Engineer: The target is the Rho-binding antiterminator from the Bacteroidota/Chlorobiota group, possibly just one domain of it: MTDKYKPISCTYHDILESVTVMKEICNIVYIDEQKVQHSVRSRITDIFARSGEEYIKLEDGTLIRLDRIRLVNETWFDQDKC

The starting antibody Fv, numbered sequentially along each chain, is: VH: EVQLVQSGAEVKKPGASVKVSCKASGYIVERYYMYWVRQAPGQGLEWIGEILSKLDVRNFNEKFKSRATLTVDTSTSTAYLELSSLRSEDTAVYYCARIGTLNYWGQGTLVTVSS VL: DIQMTQSPSSLSASVGDRVTITCKASQNIGIDLAWFQQKPGKAPKGLIRSAGRLLSGVPSRFSGSGSGTDFTLTISSLQPEDFATYYCQQTNRIPLTFGQGTKVEIK

Folding the sequences together gives this model.
């Protein structure tokens, strides 16, 4: 099941780009397509767009759609609009 | 200002349990990771685990996973470490901490385990 | 578990001295290393994260460097308040392990 993509705040994009460029290890909490919560420790290796949706890529190749991210380190990804 | 204030020293016998409290003020305790670290007398630091209670996330050093319980009571803004089946080697100062871009530490809680 | 080994275990120095402490990881940890300062009877205080990034409020005489397995903490001009024990900690993977500590004493 795939929910409709909801773009996230520009502030969150900036945070994701920053940790990616700095190659920081991150604590990431996200919800997958099956509504299951995951807590992982990984660097973000890429940020990209595909078919109008934006994703981050983790070290193990996992792709996370940005609107499914709940927390990166100390930053909560509330669904506030840009 | 952020403060972490821990419960007082405890003396326990082997086989007992201890529950150390860490009262947080100046921030929303359940929205940040709370770390627990201990230090045996005259020795270095040992990471026990962490909790992010808002999202029900807990990570443990495997050494403690079967004996340690981490909780947060949001109504009192208090984090807890409970350690069961105590042994003499569990004698240590136990610290709570919020570690991130800014670091805040509790004052420590001495737990002494002796026969 | 990743073992963290500090050198030296202790050192004596005078105010104004340049002090260097090393930390070696048993496995490659990239830049995922933090440094802490602890004074007797006190909780630790964070100094550096990500090998070389100073935390807010930490004096600029502290610096960190390194990547992979070999890391250093440098105090460029030792001050009276810097006499303490210093710990490195790897933050690459759980359990988040510390070095055994380096005690810096007044000569």
């Amino acid at each position: 099941m795939t929910d409709k993509y909801k773009p996230i705040s520009c502030t969150y994009h900036d945070i994701l780009e920053s940790v990616t460029v700095m190659k920081e290890i991150c604590n990431i909490v996200y919800i997958d397509e099956q509504k299951v919560q995951h807590s992982v420790r990984s660097r973000i290796t890429d940020i990209f767009a595909r078919s109008g949706e934006e994703y981050i890529k983790l070290e193990d190749g996992t792709l996370i759609r940005l609107d499914r991210i709940r927390l990166v380190n100390e930053t909560w990804f509330d669904q506030d609009k840009c | 200002e952020v403060q972490l204030v821990q419960s007082g020293a405890e003396v326990k016998k082997p086989g007992a349990s201890v529950k150390v409290s860490c009262k947080a003020s100046g921030y929303i305790v359940e929205r940040y990771y709370m770390y627990w670290v201990r230090q045996a007398p005259g020795q270095g630091l040992e990471w026990i685990g962490e909790i992010l209670s808002k999202l029900d996330v807990r990570n443990f050093n495997e050494k403690f996973k079967s004996r340690a319980t981490l909780t947060v009571d949001t109504s009192t803004s208090t984090a807890y470490l409970e350690l069961s089946s105590l042994r003499s080697e569990d004698t240590a100062v136990y610290y709570c901490a919020r570690i991130g871009t800014l670091n805040y530490w509790g004052q420590g809680t001495l737990v002494t385990v002796s026969s | 578990d990743i073992q963290m080994t500090q050198s030296p275990s202790s050192l004596s120095a005078s105010v104004g001295d340049r002090v260097t402490i090393t930390c070696k990881a048993s496995q490659n940890i990239g830049i995922d290393l933090a440094w802490f300062q602890q004074k007797p009877g006190k909780a630790p205080k964070g100094l550096i994260r990500s090998a070389g990034r100073l935390l807010s409020g930490v004096p600029s005489r502290f610096s960190g460097s390194g990547s992979g397995t070999d890391f250093t903490l440098t105090i460029s001009s030792l001050q009276p308040e810097d006499f303490a024990t210093y710990y490195c900690q790897q933050t690459n993977r759980i359990p988040l392990t510390f070095g055994q500590g380096t005690k810096v004493e007044i000569k």

Analyst: Nothing here is measured; every structure and outcome is a computed prediction.

Engineer: Which direction does binding move with heavy-chain L55->K?

Analyst: Sharply downward, in the prediction. This CDR-H2 leucine nestles against target V29, R70 and W76, and its backbone hydrogen-bonds to Q37. With lysine, the complex cannot be placed reliably. A positive charge probably suits this largely greasy patch poorly, especially beside an arginine.

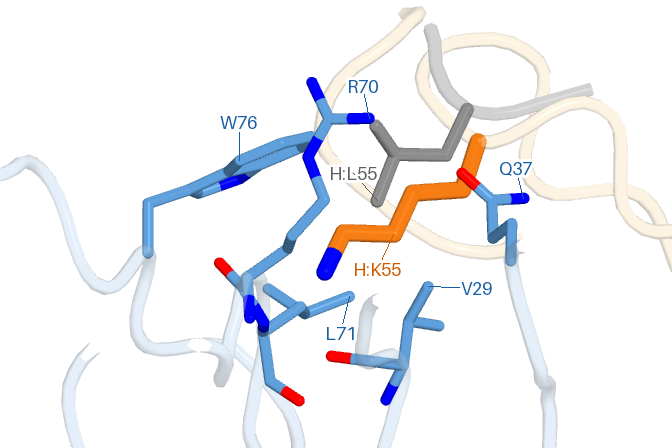
Heavy-chain L55->K laid onto the earlier pose near target V29, Q37, R70, L71 and W76, with the old side chain gray, the new one orange and target residues blue. These views use one predicted model apiece and draw its polar contacts as dashes; the text follows the consensus of the predictions, so the two can differ.

Engineer: Would light-chain N92->K disrupt binding?

Analyst: No, predicted binding looks undisturbed. This CDR-L3 position trades a backbone hydrogen bond to target R41 for a salt bridge with E59, while light-chain L96 gains contact with R41. The changes may simply cancel, and the starting design remains our reference.

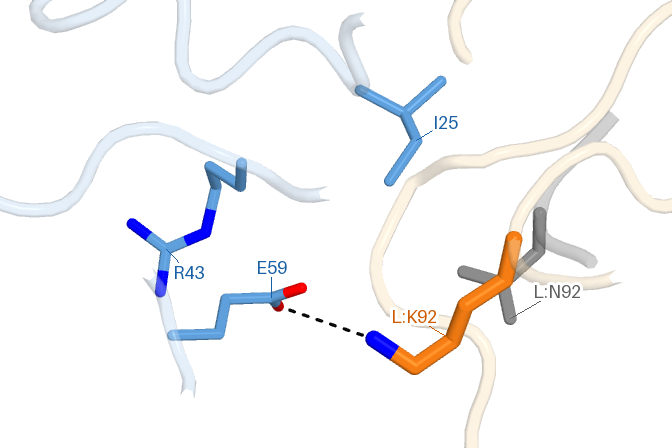
Light-chain N92->K with target I25, R43 and E59.

Engineer: Is the effect of light-chain D32->S on affinity positive, negative, or null?

Analyst: Positive, as modelled, and this mutant becomes the reference. In CDR-L1, serine keeps the contact with target I25 but gives up aspartate's salt bridge to R43. That arginine instead hydrogen-bonds to light-chain N92 and the backbone of light-chain I29. A smaller side chain may let it settle among better partners.

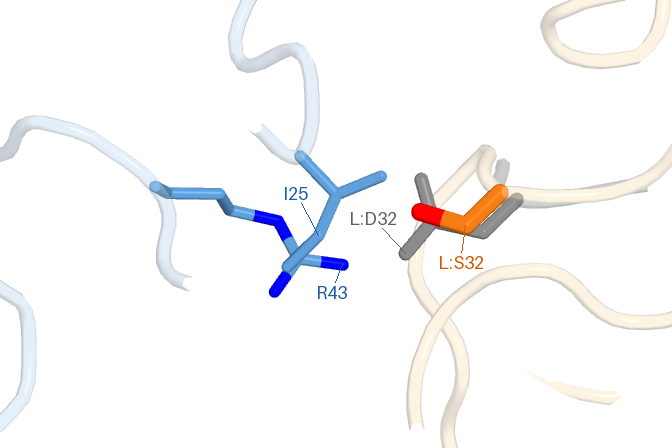
Light-chain D32->S with target I25 and R43.

Engineer: Do heavy-chain Y32->K and V57->Q, with light-chain R49->H, disrupt association?

Analyst: Yes, predicted association is severely disrupted. In the reference, heavy-chain Y32 rests against target E74, heavy-chain V57 meets S39, and light-chain R49 only grazes E24. The mutant yields no dependable arrangement, so its contacts are unknown and no single swap can be blamed.

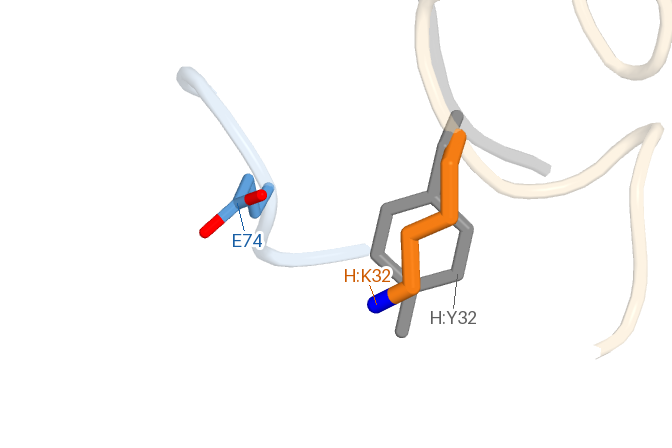
Heavy-chain Y32->K laid onto the earlier pose beside target E74.

Engineer: Any binding benefit from heavy-chain L55->F?

Analyst: None; it's a large predicted liability. Phenylalanine keeps target V29, R70 and the backbone bond to Q37, and adds packing with Q37 and L71. However, it loses W76, and heavy-chain L52 loses L71. The ring seems to rearrange a patch that leucine already fits.

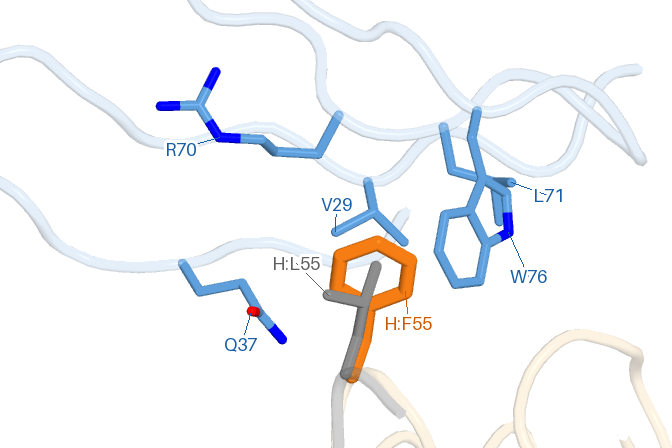
Heavy-chain L55->F with target V29, Q37, R70, L71 and W76.

Engineer: Is the light-chain G30->Y mutant an upgrade or a downgrade?

Analyst: A predicted upgrade, and the new reference. This CDR-L1 glycine hardly reaches target R43, whereas tyrosine lies against it. Aromatic rings make good partners for arginine's flat, charged end, which may explain the gain. The light-chain I29 backbone bond to R43 disappears, while heavy-chain T101 gains a backbone bond to target E74.

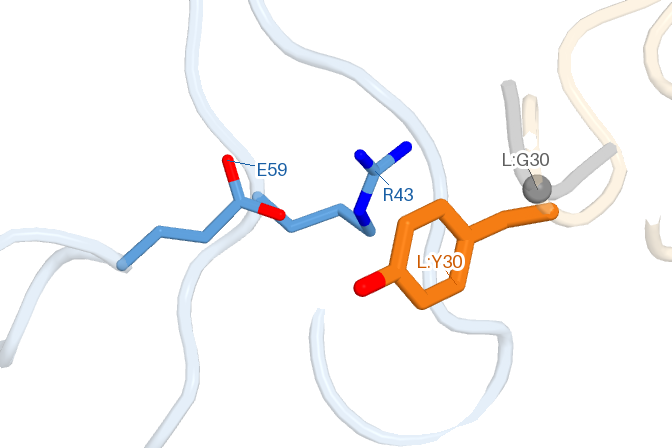
Light-chain G30->Y with target R43 and E59.

Engineer: On this reference, which way does binding move with heavy-chain L55->F?

Analyst: Downward, by the prediction. Here the ring retains all of leucine's partners, including target W76, and adds packing with Q37 and L71. Heavy-chain L52 again loses L71, so the extra bulk may be taking over a neighbor's contact without improving the fit.

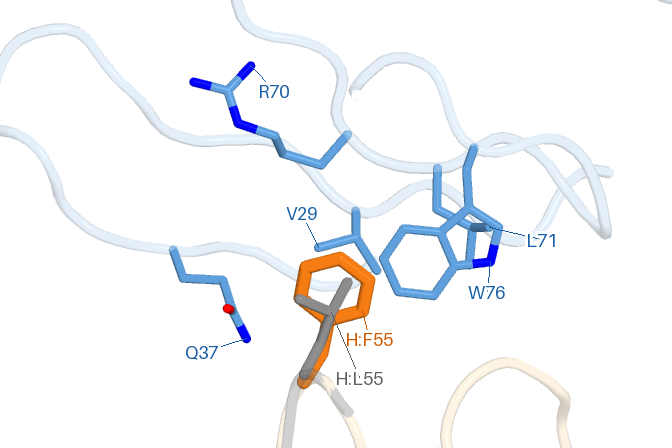
Heavy-chain L55->F with target V29, Q37, R70, L71 and W76.

Engineer: Would heavy-chain K54->I disrupt binding?

Analyst: Yes, predicted binding weakens. Both side chains lean on target W76, but next door heavy-chain L55 loses its contact with R70. Isoleucine branches close to the backbone, which may sit awkwardly in this part of CDR-H2.

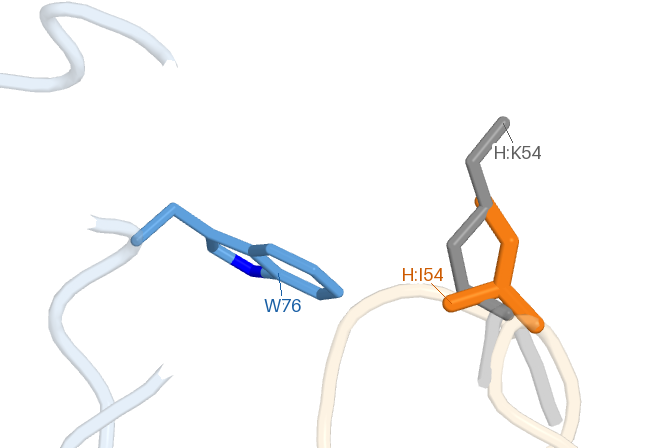
Heavy-chain K54->I with target W76.

Engineer: Is light-chain S32->I positive, negative, or null for affinity?

Analyst: Strongly negative, as computed. In the current reference, serine touches target I25 and also hydrogen-bonds to R43. Isoleucine keeps I25 but cannot form that bond, and probably crowds the arginine too.

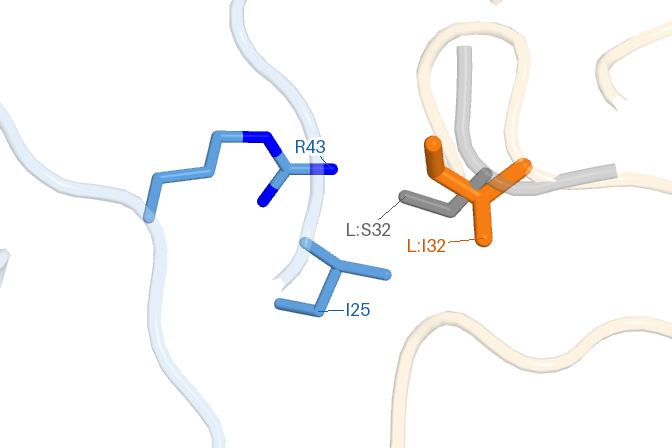
Light-chain S32->I with target I25 and R43.

Engineer: Does heavy-chain V57->Q, with light-chain I31->D and N92->Y, disrupt association?

Analyst: Yes, heavily, in the prediction. Beforehand, heavy-chain V57 contacts target S39, light-chain I31 skims M22, K23 and E24, and light-chain N92 hydrogen-bonds to R43. Afterward, no trustworthy binding geometry emerges. V57->Q has now appeared in two such mutants, which makes it suspect, but neither isolates it.

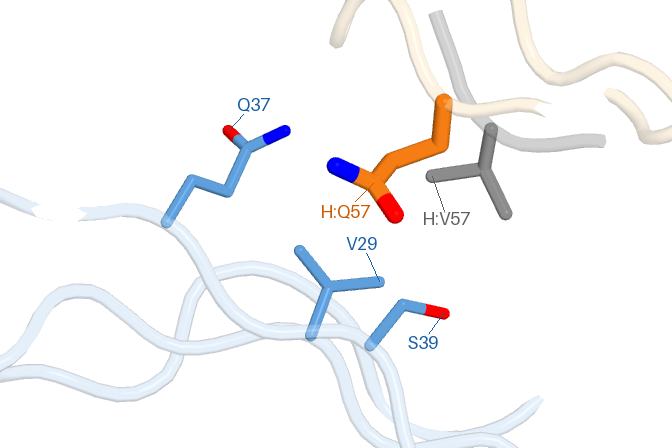
Heavy-chain V57->Q with target V29, Q37 and S39.

Engineer: Any benefit from heavy-chain V57->I and L102->E, with light-chain R93->S?

Analyst: No predicted benefit, no harm, so the reference stands. Isoleucine preserves the contact with target S39, heavy-chain 102 has no lasting partner either way, and light-chain 93 still just brushes R41. Light-chain I29 and N92 gain backbone bonds to target R43 and R41, respectively, perhaps offsetting heavy-chain L52 and L55 losing L71 and R70.

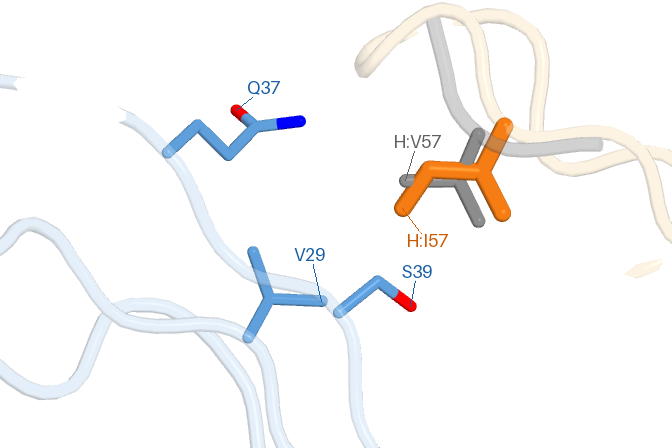
Heavy-chain V57->I with target V29, Q37 and S39.

Engineer: Is light-chain I31->V an upgrade or a downgrade?

Analyst: Neither; the prediction is a sideways move, and isoleucine stays. It makes only glancing contact with target M22, K23 and E24, and the shorter valine still grazes the first two. The missing carbon apparently contributes little.

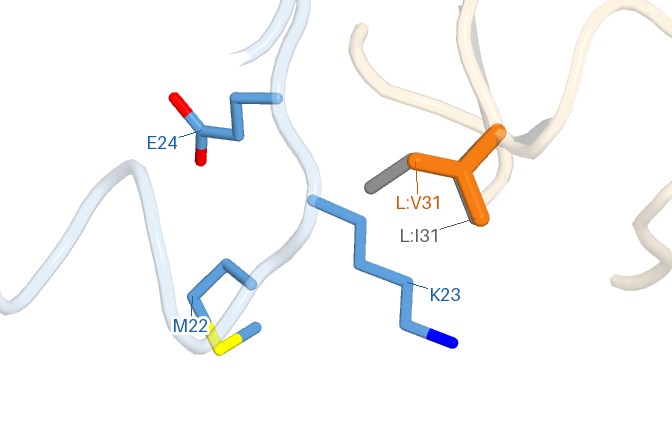
Light-chain I31->V with target M22, K23 and E24.

Engineer: Which direction does binding take with light-chain S32->K?

Analyst: Steeply downward, as predicted. Serine's contacts with target I25 and R43 give way to a complex with no credible placement. Lysine would bring both length and positive charge next to the arginine, and either could be the trouble.

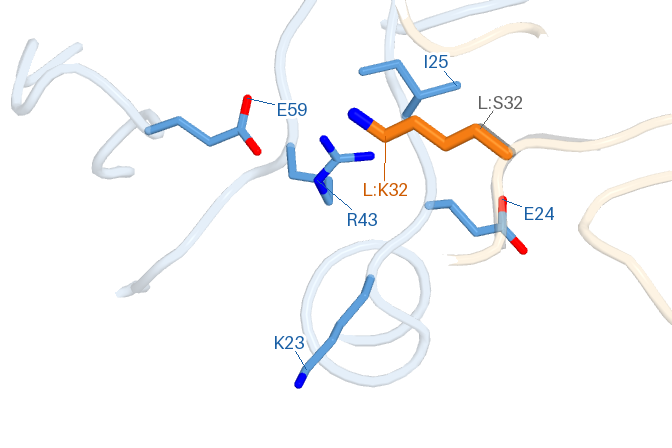
Light-chain S32->K laid onto the earlier pose near target K23, E24, I25, R43 and E59.

Engineer: Would light-chain S32->T disrupt binding?

Analyst: Yes, modelled binding declines, though less than with isoleucine or lysine. Threonine retains both the target I25 contact and the R43 hydrogen bond, so the contacts don't explain it. Since serine also beats aspartate, I infer that space here is tight.

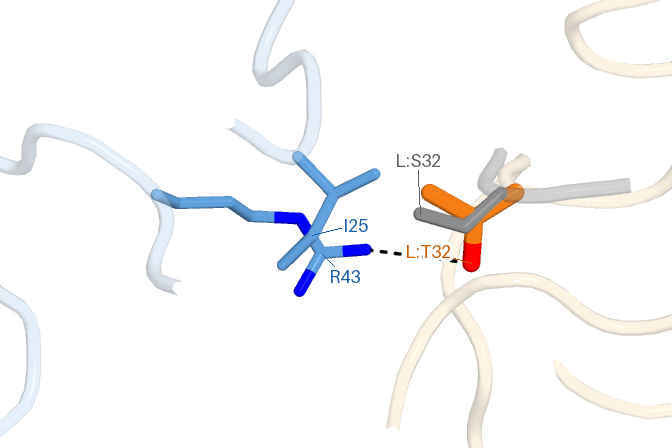
Light-chain S32->T with target I25 and R43.

Engineer: Are heavy-chain K54->G and T101->D, with light-chain L55->Y, positive, negative, or null?

Analyst: Positive in the prediction, and all three enter the reference. Glycine nearly abandons target W76. In CDR-H3, aspartate keeps the backbone bond to target E74 but replaces threonine's other hydrogen bond with a close pairing of like charges. Light-chain 55 has no stable target contact before or after. Light-chain I29 regains its backbone bond to R43, and heavy-chain L52 loses L71. These contacts don't account for the gain, and no one swap can take the credit.

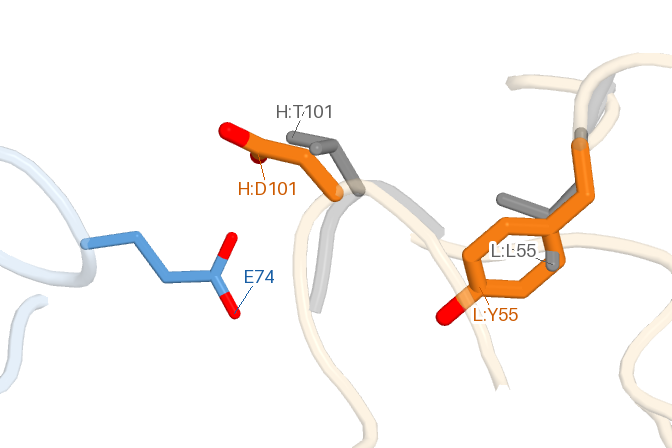
Heavy-chain T101->D and light-chain L55->Y, with target E74.

Engineer: Do heavy-chain L55->F and V57->I, with light-chain I94->L, disrupt association?

Analyst: No, predicted association is about unchanged, and we keep the reference. Phenylalanine holds leucine's contacts and adds packing with target Q37 and L71, while isoleucine maintains S39. Light-chain L94 newly reaches R41, and light-chain I29 loses its bond to R43. The ring's earlier cost may be offset by the accompanying swaps or eased by the changed reference.

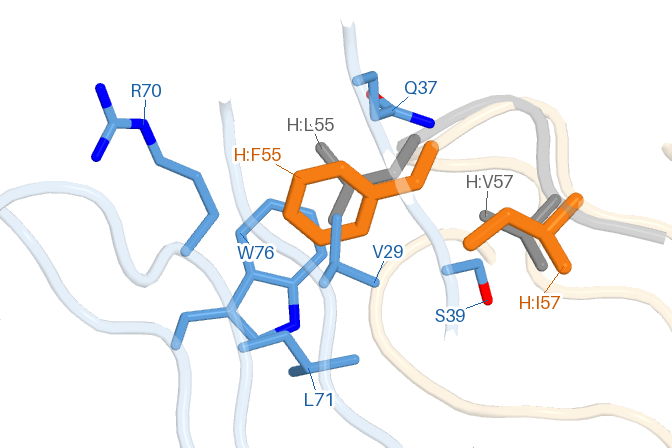
Heavy-chain L55->F and V57->I with target V29, Q37, S39, R70, L71 and W76.

Engineer: Any binding benefit from light-chain S50->P?

Analyst: Neither benefit nor harm is predicted, so serine stays. Its faint CDR-L2 contact with target E24 vanishes with proline. Light-chain I29 also loses its bond to R43, and light-chain S32 loses I25, suggesting that those contacts can shift at little cost.

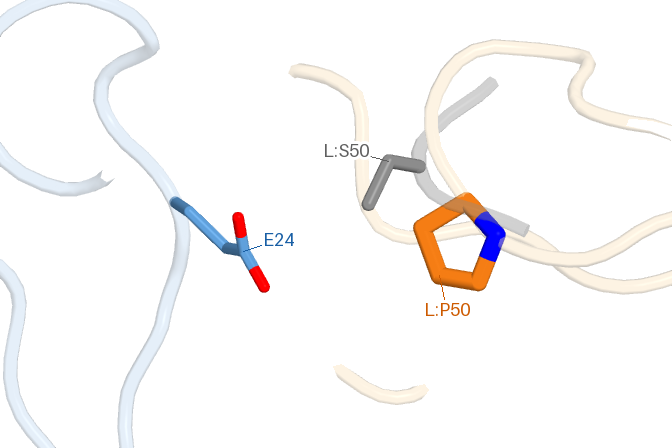
Light-chain S50->P with target E24.

Engineer: Is heavy-chain R31->F and D101->N, with light-chain L96->Y, an upgrade or a downgrade?

Analyst: A major predicted downgrade. In CDR-H1, phenylalanine keeps the packing and backbone bond with target W76 but forfeits the D78 salt bridge. Asparagine retains the backbone bond to E74 without the like charge, and tyrosine turns a marginal touch on R41 into packing and a hydrogen bond. Meanwhile heavy-chain L55 loses R70, and light-chain I29 and S32 lose R43 and I25, respectively. The missing salt bridge is a plausible cause, but the swaps aren't separated.

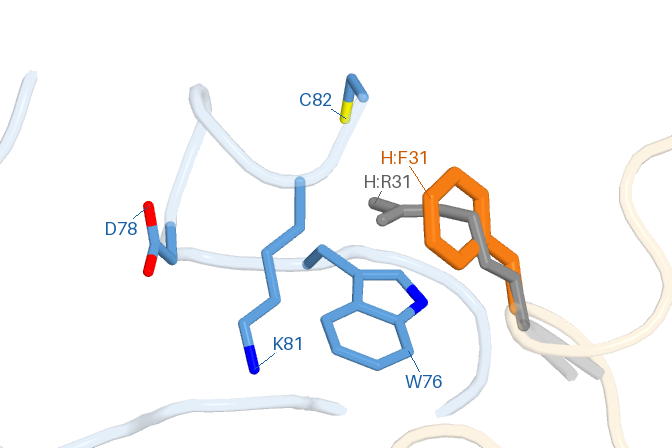
Heavy-chain R31->F with target W76, D78, K81 and C82.

Engineer: Which design comes out best overall?

Analyst: The one carrying light-chain G30->Y, D32->S and L55->Y with heavy-chain K54->G and T101->D. It is predicted to bind far better than the start, with a confidently modelled interface: VH: EVQLVQSGAEVKKPGASVKVSCKASGYIVERYYMYWVRQAPGQGLEWIGEILSGLDVRNFNEKFKSRATLTVDTSTSTAYLELSSLRSEDTAVYYCARIGDLNYWGQGTLVTVSS VL: DIQMTQSPSSLSASVGDRVTITCKASQNIYISLAWFQQKPGKAPKGLIRSAGRLYSGVPSRFSGSGSGTDFTLTISSLQPEDFATYYCQQTNRIPLTFGQGTKVEIK

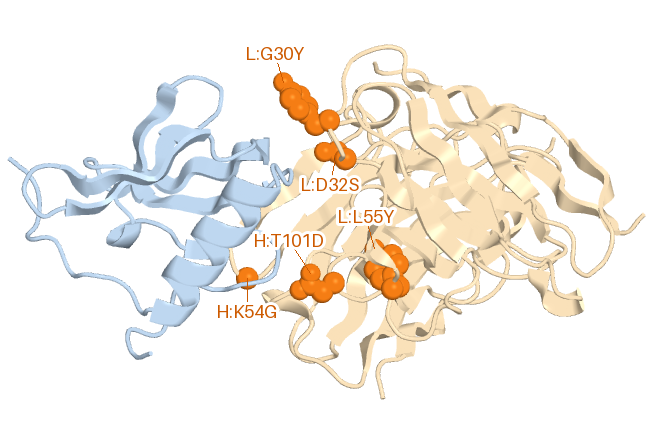
The whole final complex, with the target pale blue, the binder pale orange and side chains that differ from the start as orange spheres.

Engineer: What does this target want from a binder?

Analyst: Around target R43, the predictions favor an aromatic tyrosine at light-chain 30 and a small, polar serine at light-chain 32, supported by hydrogen bonds from light-chain N92 and the I29 backbone. At target V29, R70 and W76, they favor a medium-sized hydrophobic side chain, leucine, at heavy-chain 55.

They also support keeping heavy-chain R31 against target W76 and D78, and valine or isoleucine at heavy-chain 57 against S39, though that evidence comes from combined swaps. Heavy-chain Y32 and D101 meet target E74, heavy-chain Y33 meets N27, and light-chain R53 and T91 hold E24 and R41, but none is tested alone.

The predictions argue against larger side chains at light-chain 32, isoleucine at heavy-chain 54, and lysine at heavy-chain 55, where phenylalanine at best breaks even alongside other swaps. They favor fit over simply adding contacts: a new salt bridge or a bigger ring need not improve the design.